The site on this HIRAN domain-containing protein posed a mixed chemical problem: a binder had to cover hydrophobic side chains on the target's helices while accommodating the lysines and arginines around them and a neighbouring loop that carried both charges. All structures and binding outcomes here were computed, and none was measured.

The target sequence: MASPQIGRVESKEYYSWMRGHHAYKDIFKPVIGTTLTLQREPENAKDPHAVAIVEDTGRIVGHIPLALSRIVSSFLKRANHKATAEICGKRINRGSGLGLELPVIYKIYGERKYLNRLDELIHGSETAKRALREKDEGILIDGQKKRKSTKRDKDSLKKQKK

The starting 68-residue minibinder: MSEEQERRQREQLRETLAQFERDLAELEDNVRKMIDLGMSVEEVVFNAQIQAIFIRDGFADGLAQVLQ

Predicted starting complex, target first:
Amino acid sequence: MASPQIGRVESKEYYSWMRGHHAYKDIFKPVIGTTLTLQREPENAKDPHAVAIVEDTGRIVGHIPLALSRIVSSFLKRANHKATAEICGKRINRGSGLGLELPVIYKIYGERKYLNRLDELIHGSETAKRALREKDEGILIDGQKKRKSTKRDKDSLKKQKK
Amino acid sequence: MSEEQERRQREQLRETLAQFERDLAELEDNVRKMIDLGMSVEEVVFNAQIQAIFIRDGFADGLAQVLQ
Repeated sequence: MASPQIGRVESKEYYSWMRGHHAYKDIFKPVIGTTLTLQREPENAKDPHAVAIVEDTGRIVGHIPLALSRIVSSFLKRANHKATAEICGKRINRGSGLGLELPVIYKIYGERKYLNRLDELIHGSETAKRALREKDEGILIDGQKKRKSTKRDKDSLKKQKK
Repeated sequence: MSEEQERRQREQLRETLAQFERDLAELEDNVRKMIDLGMSVEEVVFNAQIQAIFIRDGFADGLAQVLQ
């Protein structure tokens, strides 16, 4: 018989980014729709609160944003808590100085009271809120509509004098 | 309340306290590591506060469960 209090697992989703994969970009080819696992790295010499994103093989392919990592790492210490990342789009440079990022959905599983605490902490932190994205942000949409003015630019003026 | 039930509650209370002590030791160790890594005081405090909140909630839950 399972423990009554620990057996009820719920989830919450957060739209965010995967970071740090520039070290892995030659070995990781993101596939939209792929689900990956979040894993604490308490023995990471550079950050005991780091939370890695790993493939089924155990290979690390990125990390969650630091501001979220501080909160999620503590949440994941409970035995029945876990989290996943679903890849939503291709790599993008947002100009933040953090290199290339992937849009993802983090799904965080655990007991309701701890999920509510997690949510409070995330939304009570300005840096954690800045790590979140809007649902459609950074996602390449089928049939992308370039503003007709520019992109890909069917009209490069070849004769631009320099 | 039966003598056996009270004995089980005492055992569970002892285990709850032991877990709390381990959690606090880990928090202290993490704070020392963050200081040694040269993290800013603001960042160390933020991380320690987050961890402390989850430790507090887990301890409170463990105590409540002793009486269930």

The binder's second helix supplied most of the interface, with the first helix reaching the target's loop. Each mutant was made from the running best, initially this design, and every swap names a binder position.

## Mutant 1: L37F and E43R

Together, L37F and E43R probably left the binder holding the target less tightly, by the prediction. L37, on the first helix, had rested against the target's K46, while E43, on the second, had formed a salt bridge with the target's R70. The mutant could not be placed reliably. Arginine facing arginine suggested repulsion, although the larger phenylalanine may also have contributed.

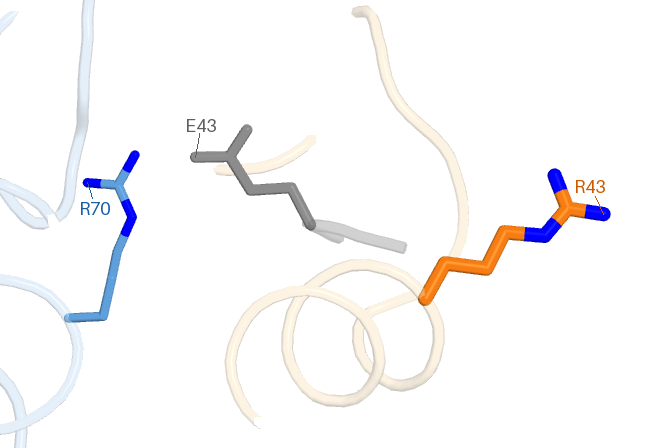
E43R beside target R70, with the mutant laid onto the earlier pose, the old side chain gray, the new one orange and the target residue blue. These views use one predicted model apiece and draw its polar contacts as dashes; the description keeps to bonds found in a majority of the models.

## Mutant 2: E26R, N47Y, Q51S and R56Q

The mutant combining E26R, N47Y, Q51S and R56Q was predicted to perform far worse than the running best. Binder E26 had paired with the target's R40 and K77, and binder N47 had fitted against its H49 and R70. Binder Q51 had only grazed the surface, and R56 had sat near target R117. No dependable complex emerged. Charge reversal at 26 and crowding at 47 were plausible causes, but neither was isolated.

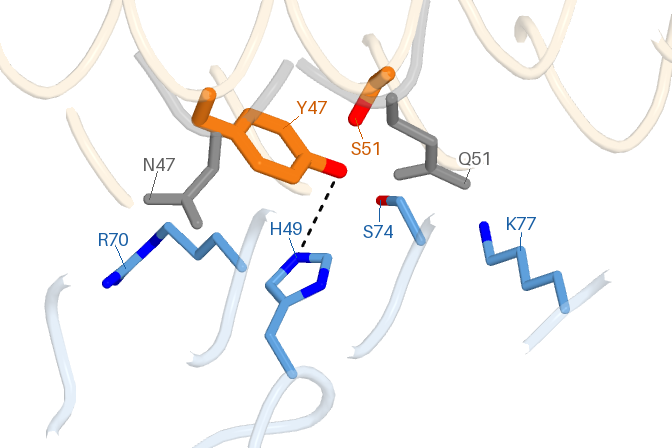
N47Y and Q51S with target H49, R70, S74 and K77.

## Mutant 3: D61E

D61E came out as a predicted impairment. Late in the second helix, D61 had made a salt bridge to target K113 and both touched and hydrogen-bonded to target Y114, despite the nearby target E111. The new arrangement was uncertain. Since glutamate kept the charge and added a methylene, the position of the carboxylate seemed to matter.

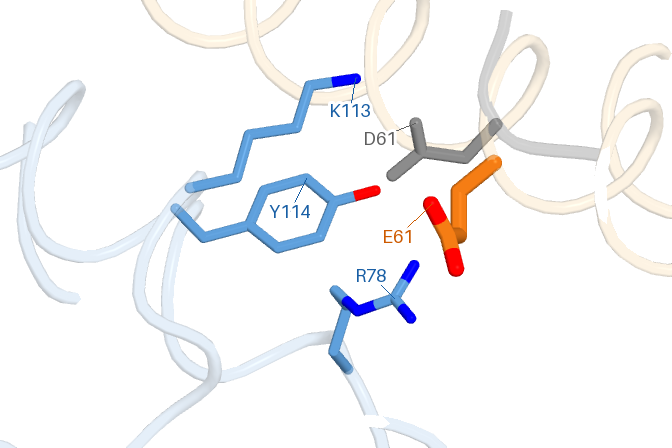
D61E with target R78, K113 and Y114.

## Mutant 4: E43S

E43S was worth a look because it did not move predicted binding. Serine gave up the salt bridge to target R70 and made no lasting contact in its place. That pair was apparently dispensable, perhaps because water competed well for both charges. The starting design remained the running best.

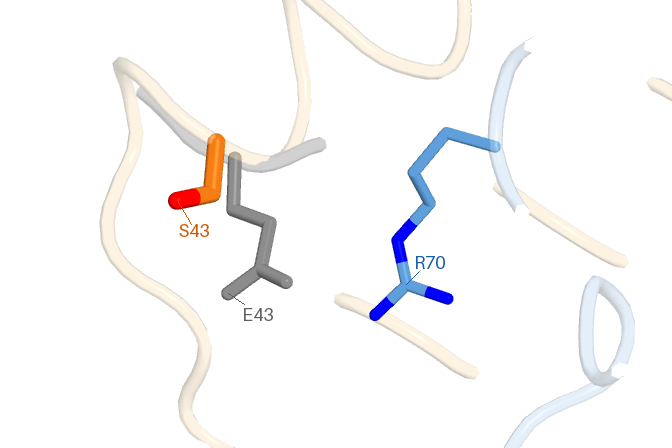
E43S beside target R70.

## Mutant 5: I50V and F54I

Following I50V and F54I, the binder was expected to bind far less tightly. Both sat in the middle of the second helix, where I50 had covered the target's I71 and L121, and F54 its S74, F75, Y114, R117 and L121. The mutant found no convincing placement. Shrinking both side chains may have underfilled this hydrophobic patch, though their shares could not be separated here.

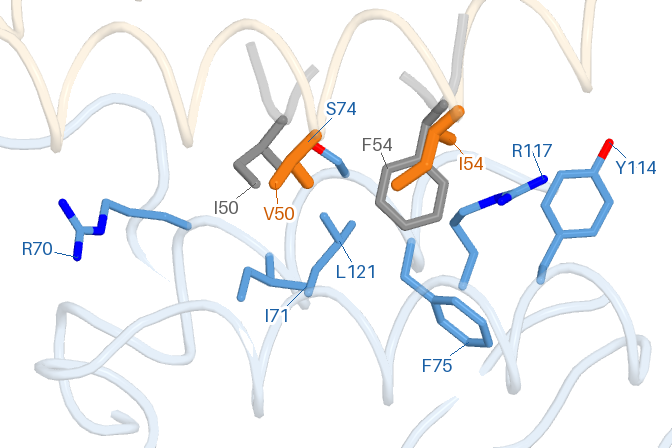
F54I and I50V with target I71, S74, F75, Y114, R117 and L121.

## Mutant 6: F54V

F54V alone left the binder with a much weaker predicted grip. The phenyl ring had spanned two helical stretches of the target, from S74 and F75 to Y114, R117 and L121, and without it the binding geometry became uncertain. Valine was presumably too short to bridge them, which suggested that losing the ring could also have sufficed to damage the preceding mutant.

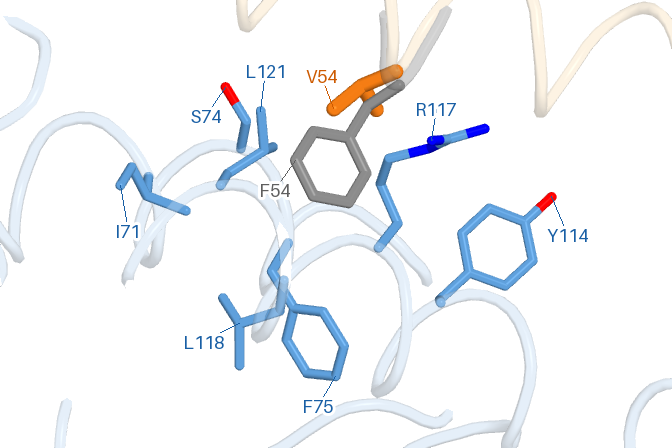
F54V laid onto the earlier pose, among target I71, S74, F75, Y114, R117, L118 and L121.

## Mutant 7: G58A

The G58A mutant performed better than the running best in the prediction and was carried forward. Glycine had only brushed the target's R78 and Y114, whereas alanine made a backbone hydrogen bond to Y114. A methyl group cannot supply that bond itself, so alanine probably helped by steadying the second helix and positioning its backbone.

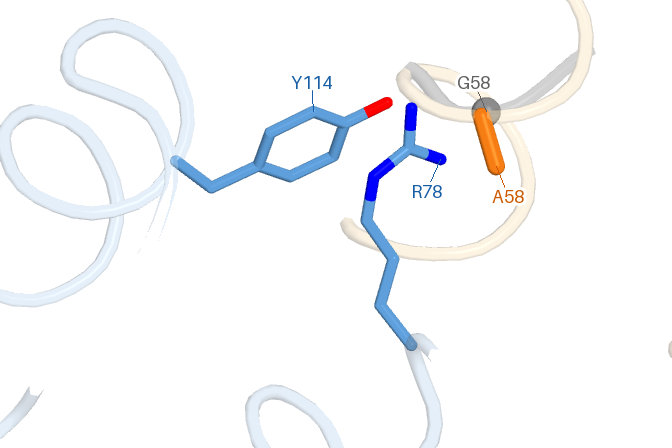
G58A with target R78 and Y114.

## Mutant 8: R8Y

R8Y was a predicted wash and was not kept. Early in the first helix, arginine had made glancing contact with target A2, and tyrosine found no consistent partner. The position seemed too peripheral to matter much.

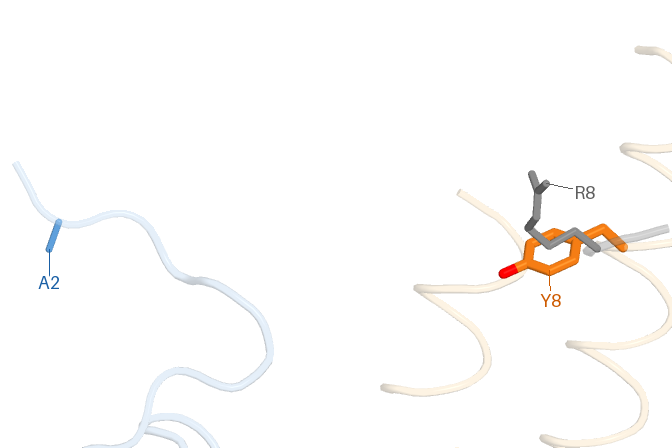
R8Y near target A2.

## Mutant 9: Q65H

Q65H did not shift computed binding and was set aside. Near the end of the second helix, glutamine had hydrogen-bonded to the backbone of target Q5, while histidine held no regular contact. A bond so near the target's terminus, which may be mobile, apparently contributed little.

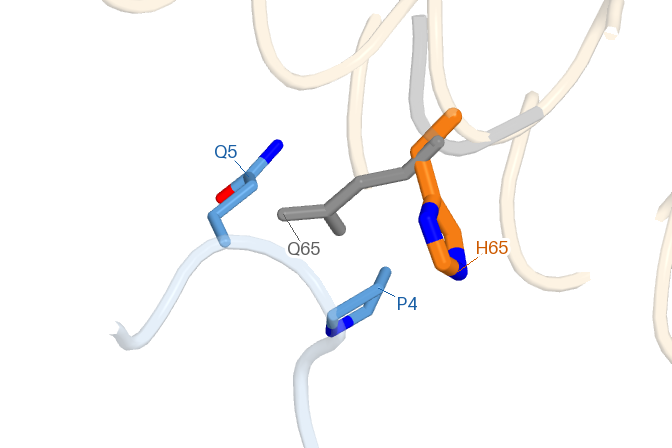
Q65H with target P4 and Q5.

## Mutant 10: R56H

Following R56H, the binder was expected to bind about as tightly as the running best. Histidine removed a close approach between this second-helix arginine and target R117 but added no contact. The repulsion had probably been mild, since long side chains can turn toward solvent, and arginine stayed.

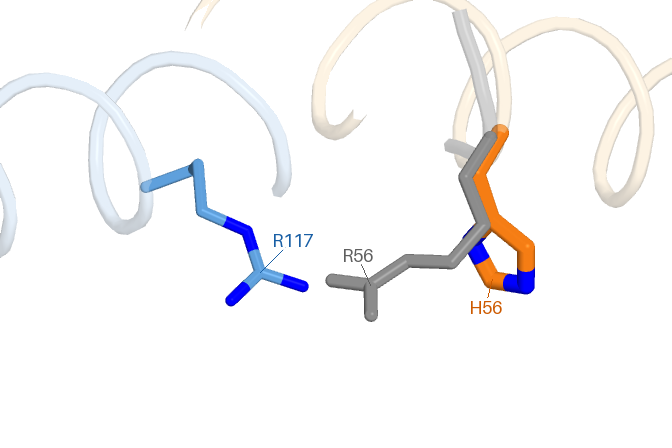
R56H beside target R117.

## Mutant 11: L37R and A58D

L37R with A58D left predicted binding far weaker. Binder L37 had lain against target K46, and binder A58 had made the backbone bond to target Y114; the mutant had no trustworthy pose. Arginine may have repelled the lysine, while aspartate, a poorer helix former than alanine, may have put a charge into a tight space. Either could have been responsible.

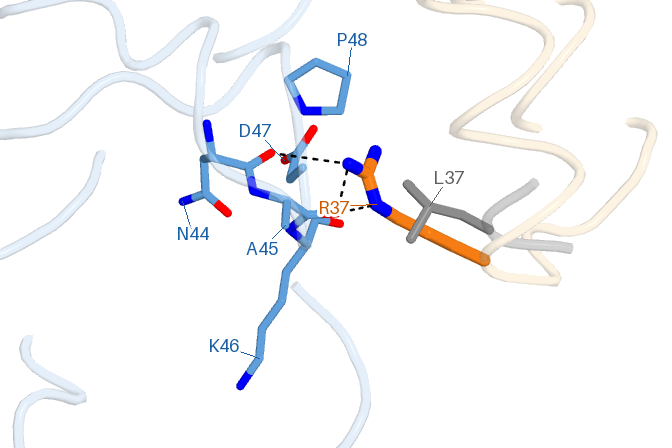
L37R with target N44, A45, K46, D47 and P48.

## Mutant 12: Q51E

The Q51E mutant was computed to outperform the running best and replaced it. On the second helix, glutamine had skimmed the target's H49, S74 and K77, whereas glutamate settled against H49 and hydrogen-bonded to it. A carboxylate is a strong acceptor and plausibly suited these basic surroundings, at least in this version of the binder.

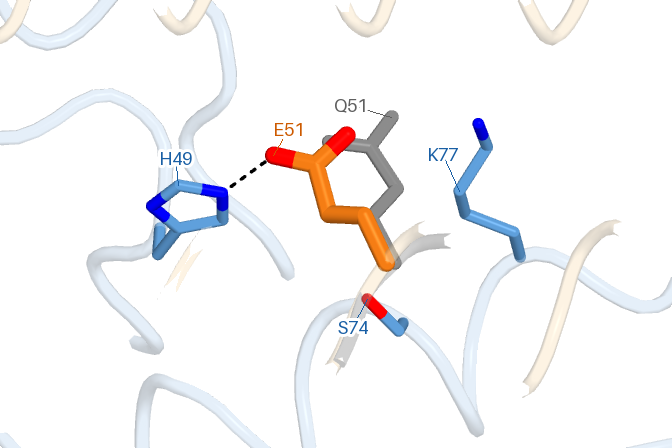
Q51E with target H49, S74 and K77.

## Mutant 13: I50V and V66A

I50V with V66A gave a predicted improvement, and both were kept. Valine retained the contact with target I71 but lost that with L121, while binder F46 gained contact with I71. Position 66 had no persistent target contact before or after. A smaller residue at 50 may have let the helix settle differently, although neither swap was isolated. Its acceptance here pointed further toward F54I as the trouble in mutant 5.

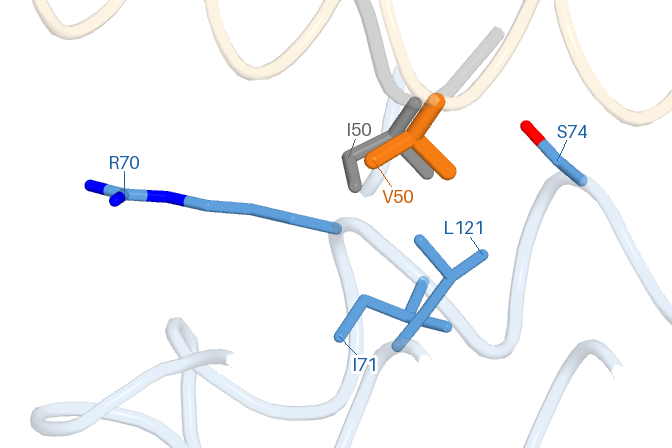
I50V with target R70, I71, S74 and L121.

## Mutant 14: K33E

K33E deserved a look because it greatly impaired predicted binding. On the first helix, both side chains leaned on target P48. Elsewhere, binder E51 lost its packing against target H49 and gained a salt bridge to target K77. These changes hardly explained so large a loss, though acidic residues in the target's loop, such as E43 and D47, might have disfavored another negative charge.

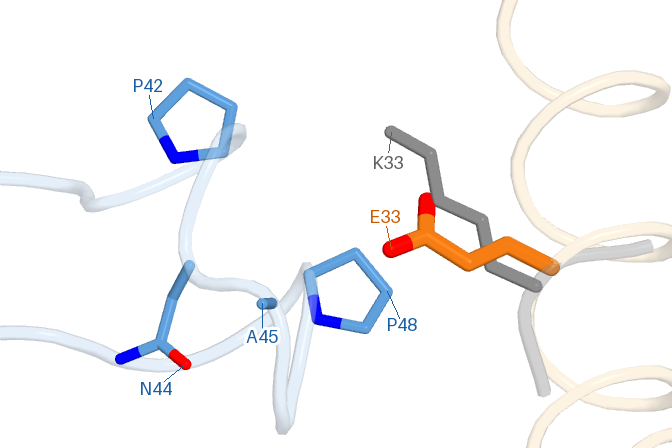
K33E with target P42, N44, A45 and P48.

## Mutant 15: E26D, M39H, N47A and Q49R

Following E26D, M39H, N47A and Q49R, the binder was expected to bind more tightly, and all four entered the running best. In the binder's connecting loop, methionine had made no stable contact, but H39 lay against target D47 and hydrogen-bonded to target R70 and the backbone of target K46. Binder D26 kept the salt bridge to target K77 and lost the one to R40. Binder A47 still touched target H49 and R70, and position 49 remained unengaged.

Nearby, binder N30 gained contact with target H49, binder M34 shifted from H49 to target P48, and binder E43 came to rest against target R70. The histidine's new bonds offered an attractive explanation, but the gain belonged to the whole set.

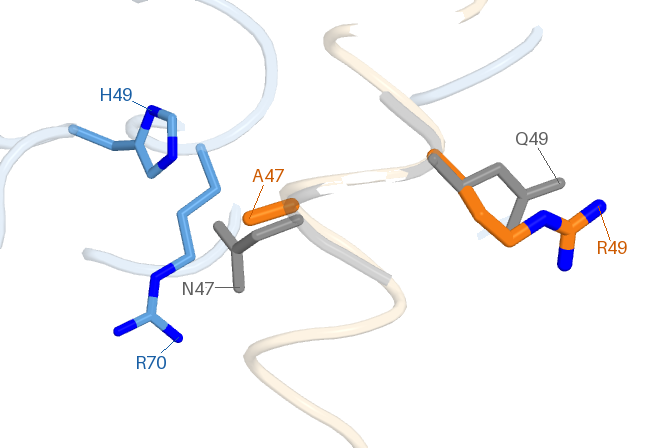
N47A and Q49R with target H49 and R70.

## Mutant 16: N30Y, A47W, I53Y and D57W

N30Y, A47W, I53Y and D57W left the binder far less tightly bound in the model. Binder N30 had fitted against target P48 and H49, binder A47 against target H49 and R70, and binder I53 against target R117. Binder D57 had touched the target's K113 and Y114, with a backbone hydrogen bond to Y114 and a salt bridge to R117. No clear binding mode survived. Four large aromatics probably overfilled a close interface, and one also removed a complementary charge.

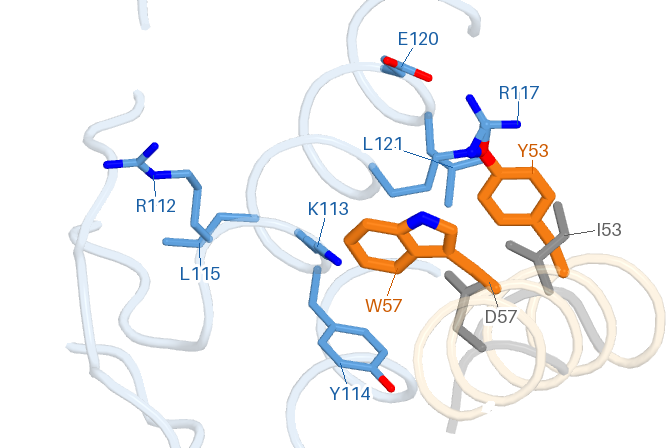
D57W and I53Y with target residues including K113, Y114, R117 and L121.

## Mutant 17: F46E and E51Q

The mutant with F46E and E51Q was predicted to perform on par with the running best and was not adopted. Binder F46 had covered the target's R70, I71 and S125, but glutamate made no sustained contact, and Q51 went back to grazing target H49, S74 and K77. Binder H39 and A47 lost packing against target D47 and R70, respectively. Meanwhile, binder K33 gained a hydrogen bond to the backbone of target P42 and a salt bridge to target E43. These may have offset the losses, and they fitted the idea that the target's loop preferred a positive charge at binder position 33.

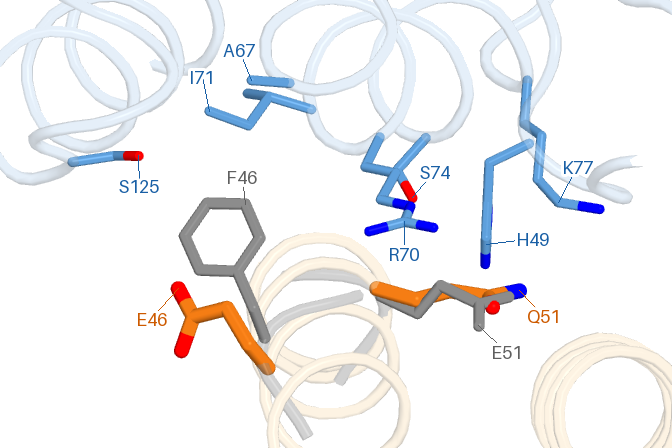
F46E and E51Q with target H49, R70, I71, S74, K77 and S125.

## The final design and what the target favored

The best design overall was mutant 15, predicted to bind far better than the start, in a confidently modelled complex. It carried E26D, M39H, N47A, Q49R, I50V, Q51E, G58A and V66A.

Its sequence: MSEEQERRQREQLRETLAQFERDLADLEDNVRKMIDLGHSVEEVVFAARVEAIFIRDAFADGLAQALQ

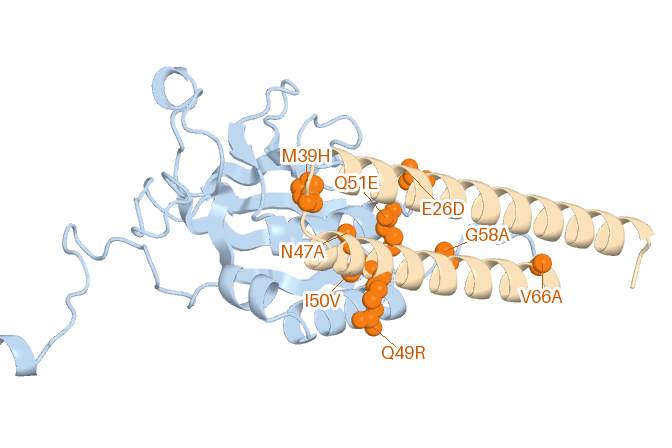
The final complex, with the target pale blue, the binder pale orange and side chains that differ from the start as orange spheres.

The predictions favored a binder built around phenylalanine at 54, reaching the target's F75, Y114, L118 and L121. Beside it, valine sufficed at 50, touching both target I71 and L121 in the final complex, and alanine was preferred to glycine at 58. Aspartates at 57 and 61 surrounded target Y114 and paired with the target's R117, K113 and R78. Glutamate at 51 suited target H49, although it and binder F46 could be replaced together without a clear predicted cost.

Around the target's loop, the favored arrangement kept lysine at 33 and leucine at 37, with an acid at 26, histidine at 39 and alanine at 47, those last three supported only as part of a group. Binder positions 8, 56 and 65 tolerated the swaps tried, and 43 accepted serine. The predictions argued against a small branched residue at 54, a negative charge at 33 and a longer acid at 61. Less certainly, because the swaps came in combinations, they also disfavored new arginines facing the target's basic residues, aspartate at 58, and bulky aromatics where smaller side chains already fitted.